# Reading an antibody interface with a DUF433 domain-containing protein

The starting design is an antibody Fv, a paired heavy and light variable domain, set against a bacterial DUF433 domain-containing protein.

Target: MTDLRERITVEEGKGGGKPCIRVMRIRVMDILDMMAGGMAPEQILEDFPYLEREDITASLACAALAVNAPAHAIAVTPAA

Starting design: VH: QVQLQETGGGLVQPGGSMKISCVTSGFTFSKEGMSWVRQSPGKGLEWVAEITPKILSFTTYYAPSVKGRFTVSRDDSQNMVYLQMNNLRAEDTGIYYCAQRPISSLALKYWGQGTTVTVSS VL: DIVLTQTPLTLPVSPGQRATISCRASQSLHEYNRDFLNWYQQKPGQPPKLLVHAASNLASGVPARFSGSGSGTDFTLTIHPVEPEDFATYYCQQVLSYGDTFGGGTKLEIK

Computed backbone of the complex, before any changes:
Amino acid sequence: MTDLRERITVEEGKGGGKPCIRVMRIRVMDILDMMAGGMAPEQILEDFPYLEREDITASLACAALAVNAPAHAIAVTPAA
Amino acid sequence: QVQLQETGGGLVQPGGSMKISCVTSGFTFSKEGMSWVRQSPGKGLEWVAEITPKILSFTTYYAPSVKGRFTVSRDDSQNMVYLQMNNLRAEDTGIYYCAQRPISSLALKYWGQGTTVTVSS
Amino acid sequence: DIVLTQTPLTLPVSPGQRATISCRASQSLHEYNRDFLNWYQQKPGQPPKLLVHAASNLASGVPARFSGSGSGTDFTLTIHPVEPEDFATYYCQQVLSYGDTFGGGTKLEIK
């Protein structure tokens, strides 16, 4: 549960093709927006009990790579 | 007490359009997802469409059988969810339920009584 | 699509007996230490009613004679003892990432 590729997917028809938490309809940007709006990670995990702390870490890492003009892009599984 | 009530069903010709509505009360509508589920002849349950709450950006999802033809929407100020159905087919015939999906459990917790949509020439 | 196969289609039982209803998924529903499977009861002329979420968690107000078990691809709803009000149709549902799908239903009938 430490590999970003195991937690982040891009699927057409889910979240408009944006990066999503692998098995959920929750996008990386939804996690980031909740934190930016003042939600602590503990509260996010309480509100979405099927998430794990590693999903929040993966969302943060995904955003950090995108901000750094990702010459070292993380592989994302495209939807079929 | 929680209440969900669908309205707007009826008879429609193939290729026609129909909009059905669901009014809710007794829960904080703006915090929860809302789904449409239909039950067709032969008594099968089929999830049709969903719209997420604002915290999840009002994202919409559709079953493959209806994608491109159906549009789900919500009005949080009136506690209403809608389903616009275009280019209707005989296979769309059934009872249409609205149901609440709590963000915490992903189950369909509260269901309305349903409205019947019949697509027949 | 994830296909859910329920067995049996019809289950005759007498009140007081144990009823066991099976749901098998075409792929694993287990992710993040959680199983994304729900159970519903439907009586004629009524909408479905949630009984169990996440495979084994009873919904509020559901009698303790209902229980859900299983993991991965194989799930079971058990009713023990069966009461007269339990004669209904039971559906499983998956809520994994590929849009929801429902099993075909199991009709619990008086024997």

Binder residues carry H: (heavy) or L: (light), and target residues have no prefix. Numbering is sequential along each chain. The structures and binding outcomes are all predictions, with no affinity measurements behind them.

The heavy chain's CDR-H2 loop lies against Asp30, Met34, Met39 and Phe48, while CDR-H3 meets Phe48 and Tyr50. The light chain touches Val23 and the Pro49–Tyr50 loop, and H:Glu50 and L:Asp100 form salt bridges with Arg25. Each mutant is built on, and compared with, the best design so far, called the working design.

## H:p.Leu56Thr

Adding H:p.Leu56Thr should make binding weaker. H:Leu56 rests against Asp30 and Phe48, whereas the mutant cannot be placed reliably. Shorter, more polar threonine probably covers the phenylalanine ring less well.

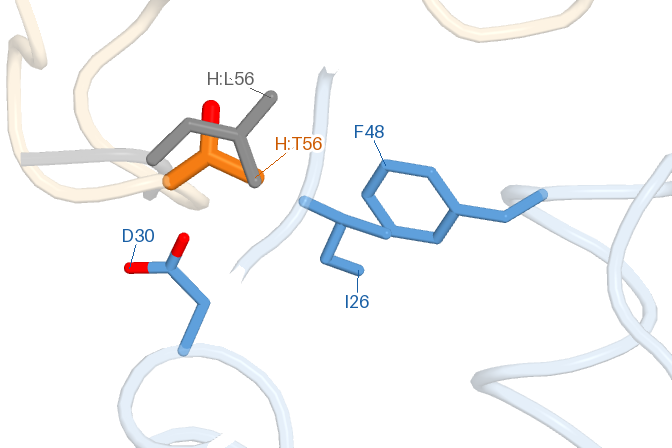
H:p.Leu56Thr near Ile26, Asp30 and Phe48, with the old side chain gray, the new one orange and target residues blue. In every panel, a dashed line is a polar contact in that particular model; the text follows the consensus of the predictions, so the two can differ.

## H:p.Leu56His and H:p.Ser57Tyr

This mutant's engagement with the target likely fades. It replaces both the leucine and the small H:Ser57, which hydrogen-bonds to Arg27 and Asp30. Two rings may crowd this surface, but the pose is uncertain and neither substitution can be blamed alone.

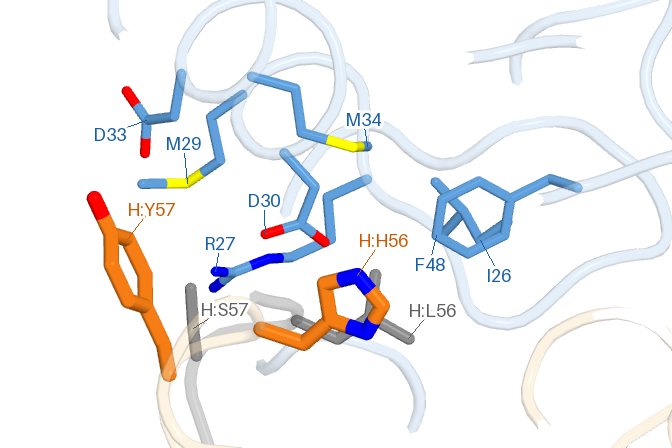
H:p.Leu56His and H:p.Ser57Tyr, laid onto the earlier pose near Arg27, Asp30 and Phe48.

## H:p.Ser104Tyr and L:p.Tyr32Leu

With these substitutions, the interface is predicted to bind worse. H:Ser104 in CDR-H3 only grazes Asp47, Pro49 and Tyr50, while L:Tyr32 in CDR-L1 lies against Val23, Glu52 and Asp55. No dependable pose emerges to show whether added bulk or the lost ring matters.

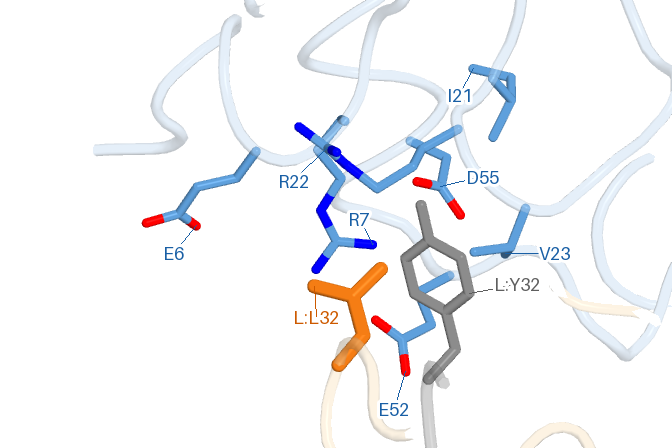
L:p.Tyr32Leu near Arg22, Val23, Glu52 and Asp55.

## L:p.Arg34Trp

For L:p.Arg34Trp, the computed result is a gain in binding. The CDR-L1 arginine hydrogen-bonds to the Pro49 backbone and leans on Tyr50. Tryptophan gives up that bond but lies against both rings, which plausibly suit its broad, flat face. It joins the working design.

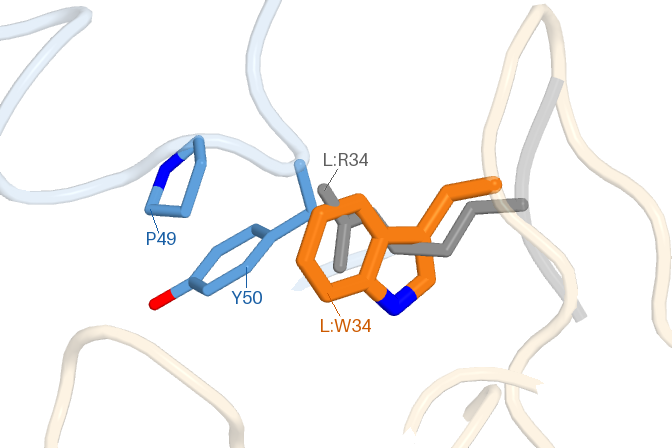
L:p.Arg34Trp beside Pro49 and Tyr50.

## H:p.Thr59Arg and L:p.Asp100Glu

Judged against the working design, this mutant's predicted hold is neither firmer nor looser. H:Thr59 only brushes Arg27; arginine reaches Asp30 for a salt bridge but also presses against the positive Arg27, so attraction and repulsion may cancel. L:Glu100 preserves the bridge to Arg25. Neither substitution is kept.

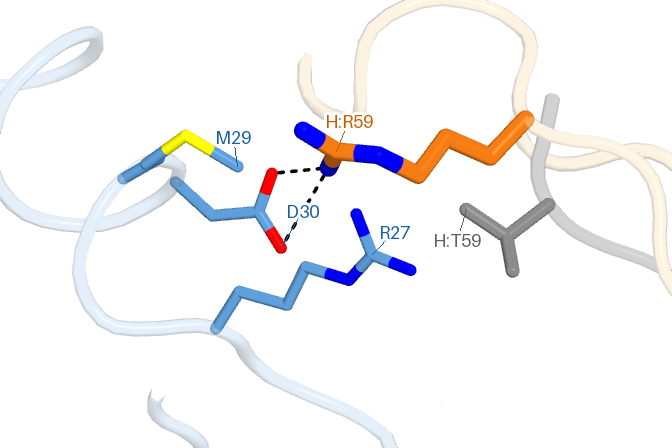
H:p.Thr59Arg near Arg27, Met29 and Asp30.

## H:p.Ile55Trp

Adding H:p.Ile55Trp should make binding much weaker. Isoleucine nestles against Met34 and Met39, and the mutant has no trustworthy pose. Although methionines welcome nonpolar neighbors, tryptophan may be too large here.

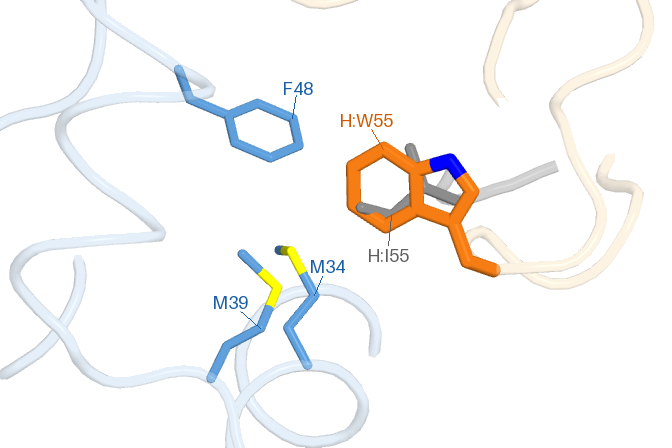
H:p.Ile55Trp near Met34, Met39 and Phe48.

## L:p.Tyr32Lys and L:p.Tyr98Asn

This mutant's engagement likely intensifies. In the working design, L:Tyr32 hydrogen-bonds to Glu6 and touches Arg7 and Glu52. Lysine lies along Arg22 and Glu52, where the acidic neighbor may offset repulsion from nearby Arg7. In CDR-L3, L:Asn98 trades tyrosine's contact with Arg25 for a faint touch on Lys14 and Arg25. Both substitutions are carried forward and share the credit.

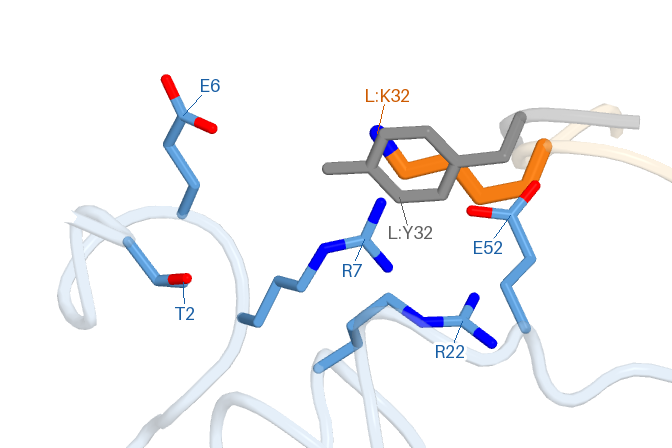
L:p.Tyr32Lys among Glu6, Arg7, Arg22 and Glu52.

## H:p.Leu56Arg

The modelled interface binds far worse with H:p.Leu56Arg. Arginine retains leucine's contacts, now Ile26, Asp30 and Phe48, and adds a salt bridge to Asp30 and a hydrogen bond to the Arg25 backbone. However, H:Ser57 loses its bond to Asp30. Burying a charge beside nonpolar residues probably costs more than the new bonds repay.

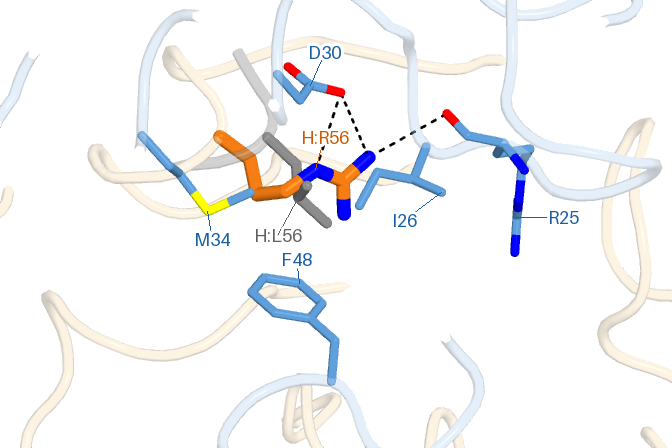
H:p.Leu56Arg near Arg25, Ile26, Asp30 and Phe48.

## H:p.Glu50Phe and H:p.Ser104Glu

The computed result for this pair is a large loss in binding. H:Glu50 by now scarcely reaches Arg25, and phenylalanine makes closer contact. H:Glu104, like serine, just skims Asp47, Pro49 and Tyr50. The contacts do not explain the loss, though removing an acid near Arg25 and adding one near Asp47 could each hurt.

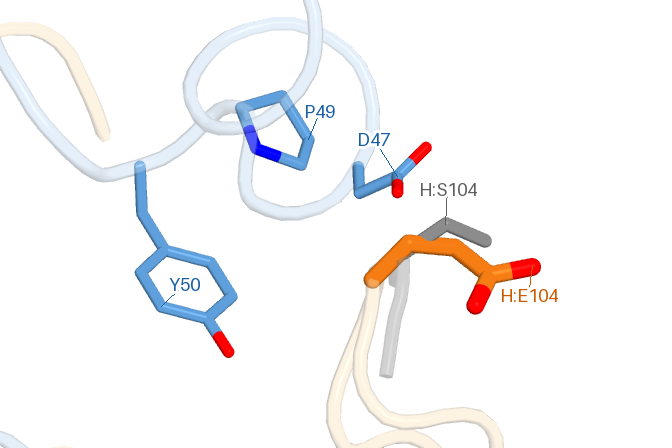
H:p.Ser104Glu near Asp47, Pro49 and Tyr50.

## L:p.Glu31Asp

With L:p.Glu31Asp, the predicted hold is firmer. Both acids form a salt bridge with Arg22 and touch Val23. With the shorter one, L:Ser97 gains hydrogen bonds to the Val23 backbone, and L:Phe36 shifts from Tyr50 to Val23. Aspartate may let the light chain settle closer, and it enters the working design.

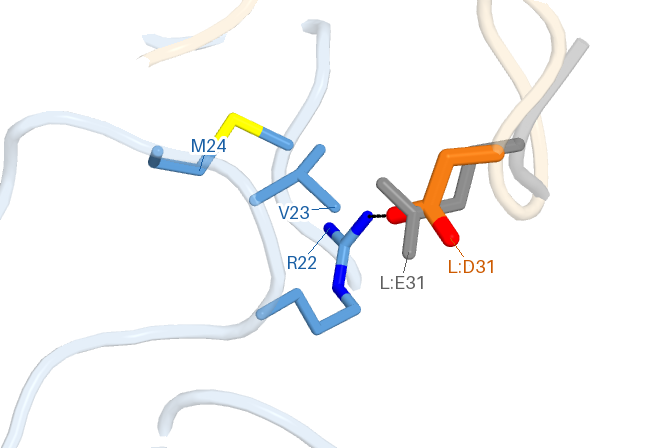
L:p.Glu31Asp beside Arg22, Val23 and Met24.

## H:p.Ile103Val

Adding H:p.Ile103Val should leave binding about the same. Valine preserves both the Phe48 contact and the backbone hydrogen bond to Tyr50, though L:Ser97 loses a backbone bond to Arg25. Isoleucine's extra carbon appears dispensable, but the working design stays as it is.

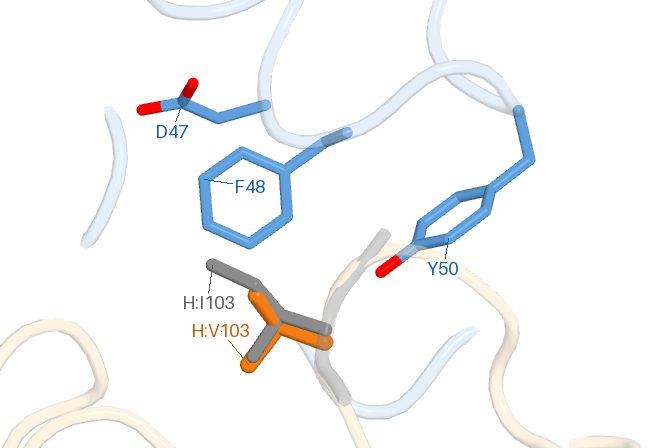
H:p.Ile103Val near Asp47, Phe48 and Tyr50.

## H:p.Leu56Trp

This mutant's engagement likely fades sharply. Tryptophan touches Ile26, Asp30 and Phe48 just as leucine does, while L:Ser97 trades its backbone bond to Arg25 for simple contact. Such modest changes hardly explain the drop. Taken with the other replacements here, it suggests that the site needs leucine's size and shape as well as its nonpolar character.

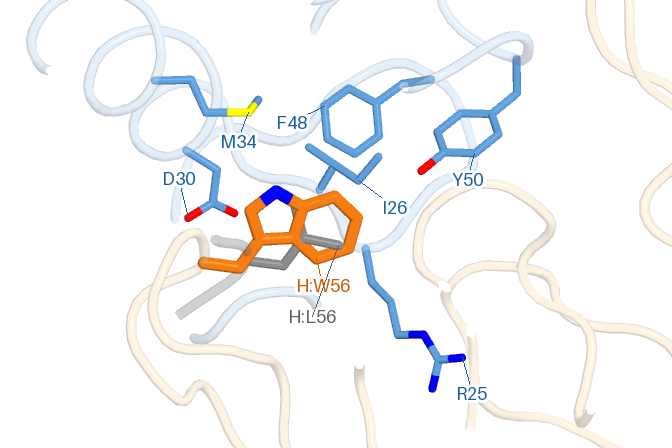
H:p.Leu56Trp near Ile26, Asp30, Met34 and Phe48.

## H:p.Ser57Ala and L:p.Gly99Ala

This interface is predicted to bind about as before. H:Ala57 cannot make serine's hydrogen bonds to Arg27 and Asp30, and L:Ala99 stays as marginal to Arg25 as glycine. L:Ser97 loses its bonds to Val23, while L:Asn98 gains contact with Lys14 and a backbone bond to Arg25, perhaps compensating. Neither substitution is retained.

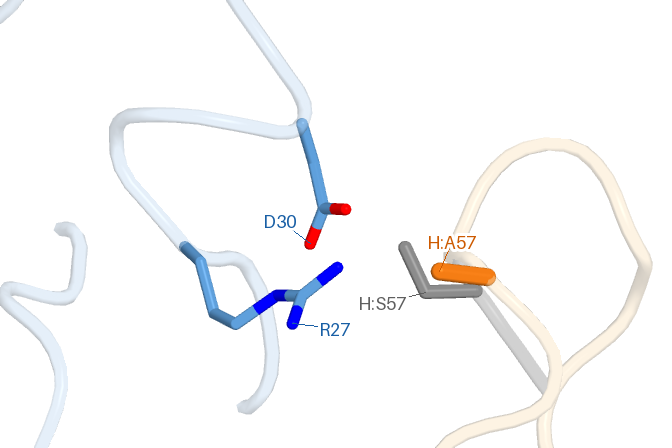
H:p.Ser57Ala beside Arg27 and Asp30.

## L:p.Leu96Tyr and L:p.Ser97Gly

For this CDR-L3 pair, the computed result is a gain in binding. L:Tyr96 covers Val23, as leucine does. L:Gly97 sheds serine's side-chain contacts with Lys14, Val23 and Met24 but keeps the backbone bonds to Val23 and Arg25. A broader ring or a more flexible backbone could improve the fit. Their effects are not separated, and both are carried forward.

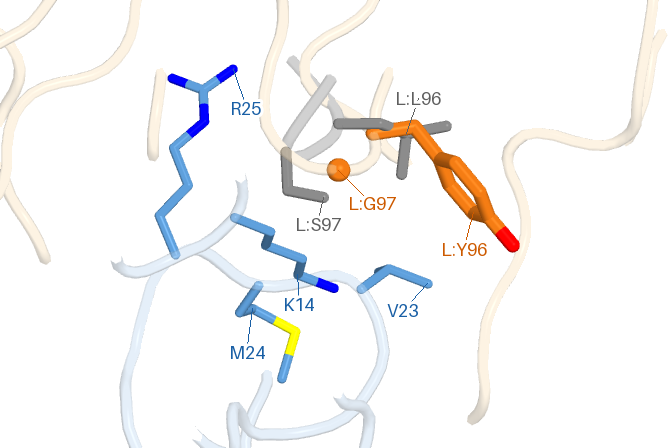
L:p.Leu96Tyr and L:p.Ser97Gly near Lys14, Val23, Met24 and Arg25.

## H:p.Ile55Val and L:p.Phe36Val

Against the working design, this mutant's predicted hold is looser. H:Val55 still reaches Met34, but L:Val36 loses phenylalanine's contacts with Val23 and Met24. Nearby, L:Asn33 leaves Pro49 and Tyr50 to bond with Glu52. Losing the ring is the likelier cause, although neither substitution is tested alone.

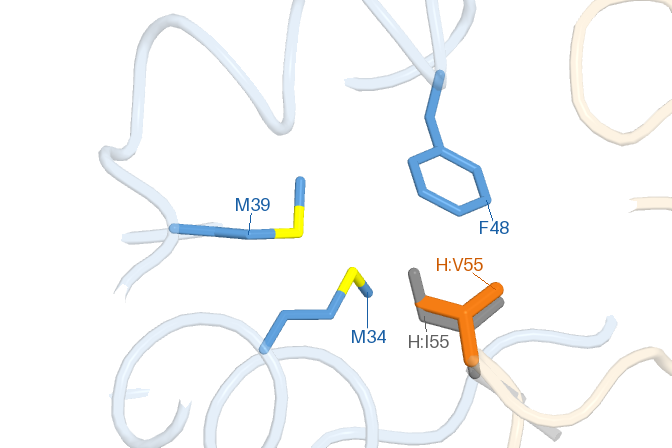
H:p.Ile55Val near Met34, Met39 and Phe48.

## L:p.Asp31His

Adding L:p.Asp31His should make binding much weaker. Histidine touches Met24 and hydrogen-bonds to Asp55, but gives up the Arg22 salt bridge and the Val23 contact. L:Lys32 also loses the salt bridge it now makes with Glu6. An acid at L:31 seems to anchor this stretch of CDR-L1.

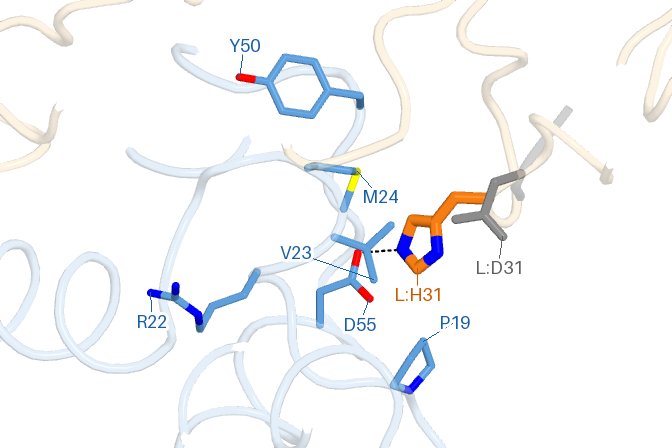
L:p.Asp31His near Arg22, Val23, Met24 and Asp55.

## L:p.Asp100Glu

This mutant's engagement likely remains steady. Glutamate keeps the Arg25 salt bridge and adds some contact, while a backbone bond to Arg25 passes from L:Gly97 to L:Asn98. Either acid appears to serve, and aspartate stays.

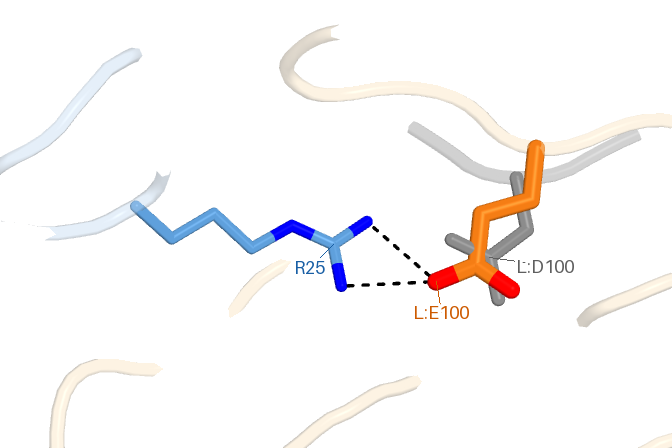
L:p.Asp100Glu beside Arg25.

## What this target wants from a binder

The best design carries L:p.Glu31Asp, L:p.Tyr32Lys, L:p.Arg34Trp, L:p.Leu96Tyr, L:p.Ser97Gly and L:p.Tyr98Asn, with an unchanged heavy chain. It is predicted to bind far better than the start, and its interface is modelled with confidence.

Final design: VH: QVQLQETGGGLVQPGGSMKISCVTSGFTFSKEGMSWVRQSPGKGLEWVAEITPKILSFTTYYAPSVKGRFTVSRDDSQNMVYLQMNNLRAEDTGIYYCAQRPISSLALKYWGQGTTVTVSS VL: DIVLTQTPLTLPVSPGQRATISCRASQSLHDKNWDFLNWYQQKPGQPPKLLVHAASNLASGVPARFSGSGSGTDFTLTIHPVEPEDFATYYCQQVYGNGDTFGGGTKLEIK

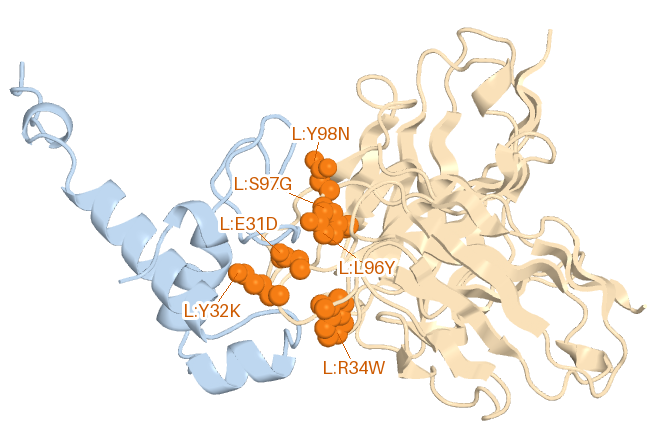
The final complex, with the target pale blue, the binder pale orange and side chains that differ from the start as orange spheres.

On the heavy chain, the predictions favor medium-sized aliphatic side chains: leucine at H:56 against Ile26 and Phe48, isoleucine at H:55 against Met34, and isoleucine or valine at H:103 against Phe48.

On the light chain, they favor tryptophan at L:34 over Pro49 and Tyr50, a short acid at L:31 for Arg22, and either acid at L:100 for Arg25. Other preferences come only from paired substitutions: L:Lys32 near Glu6 and Glu52 together with L:Asn98, L:Tyr96 at Val23 together with the backbone-bonding L:Gly97, and retention of L:Phe36 against Val23 and Met24.

The predictions argue against tryptophan at H:55, against polar, charged or bulky replacements at H:56, and against giving up the acid at L:31. An added salt bridge does not ensure better predicted binding here, especially when it brings a charge into the nonpolar patch around Phe48.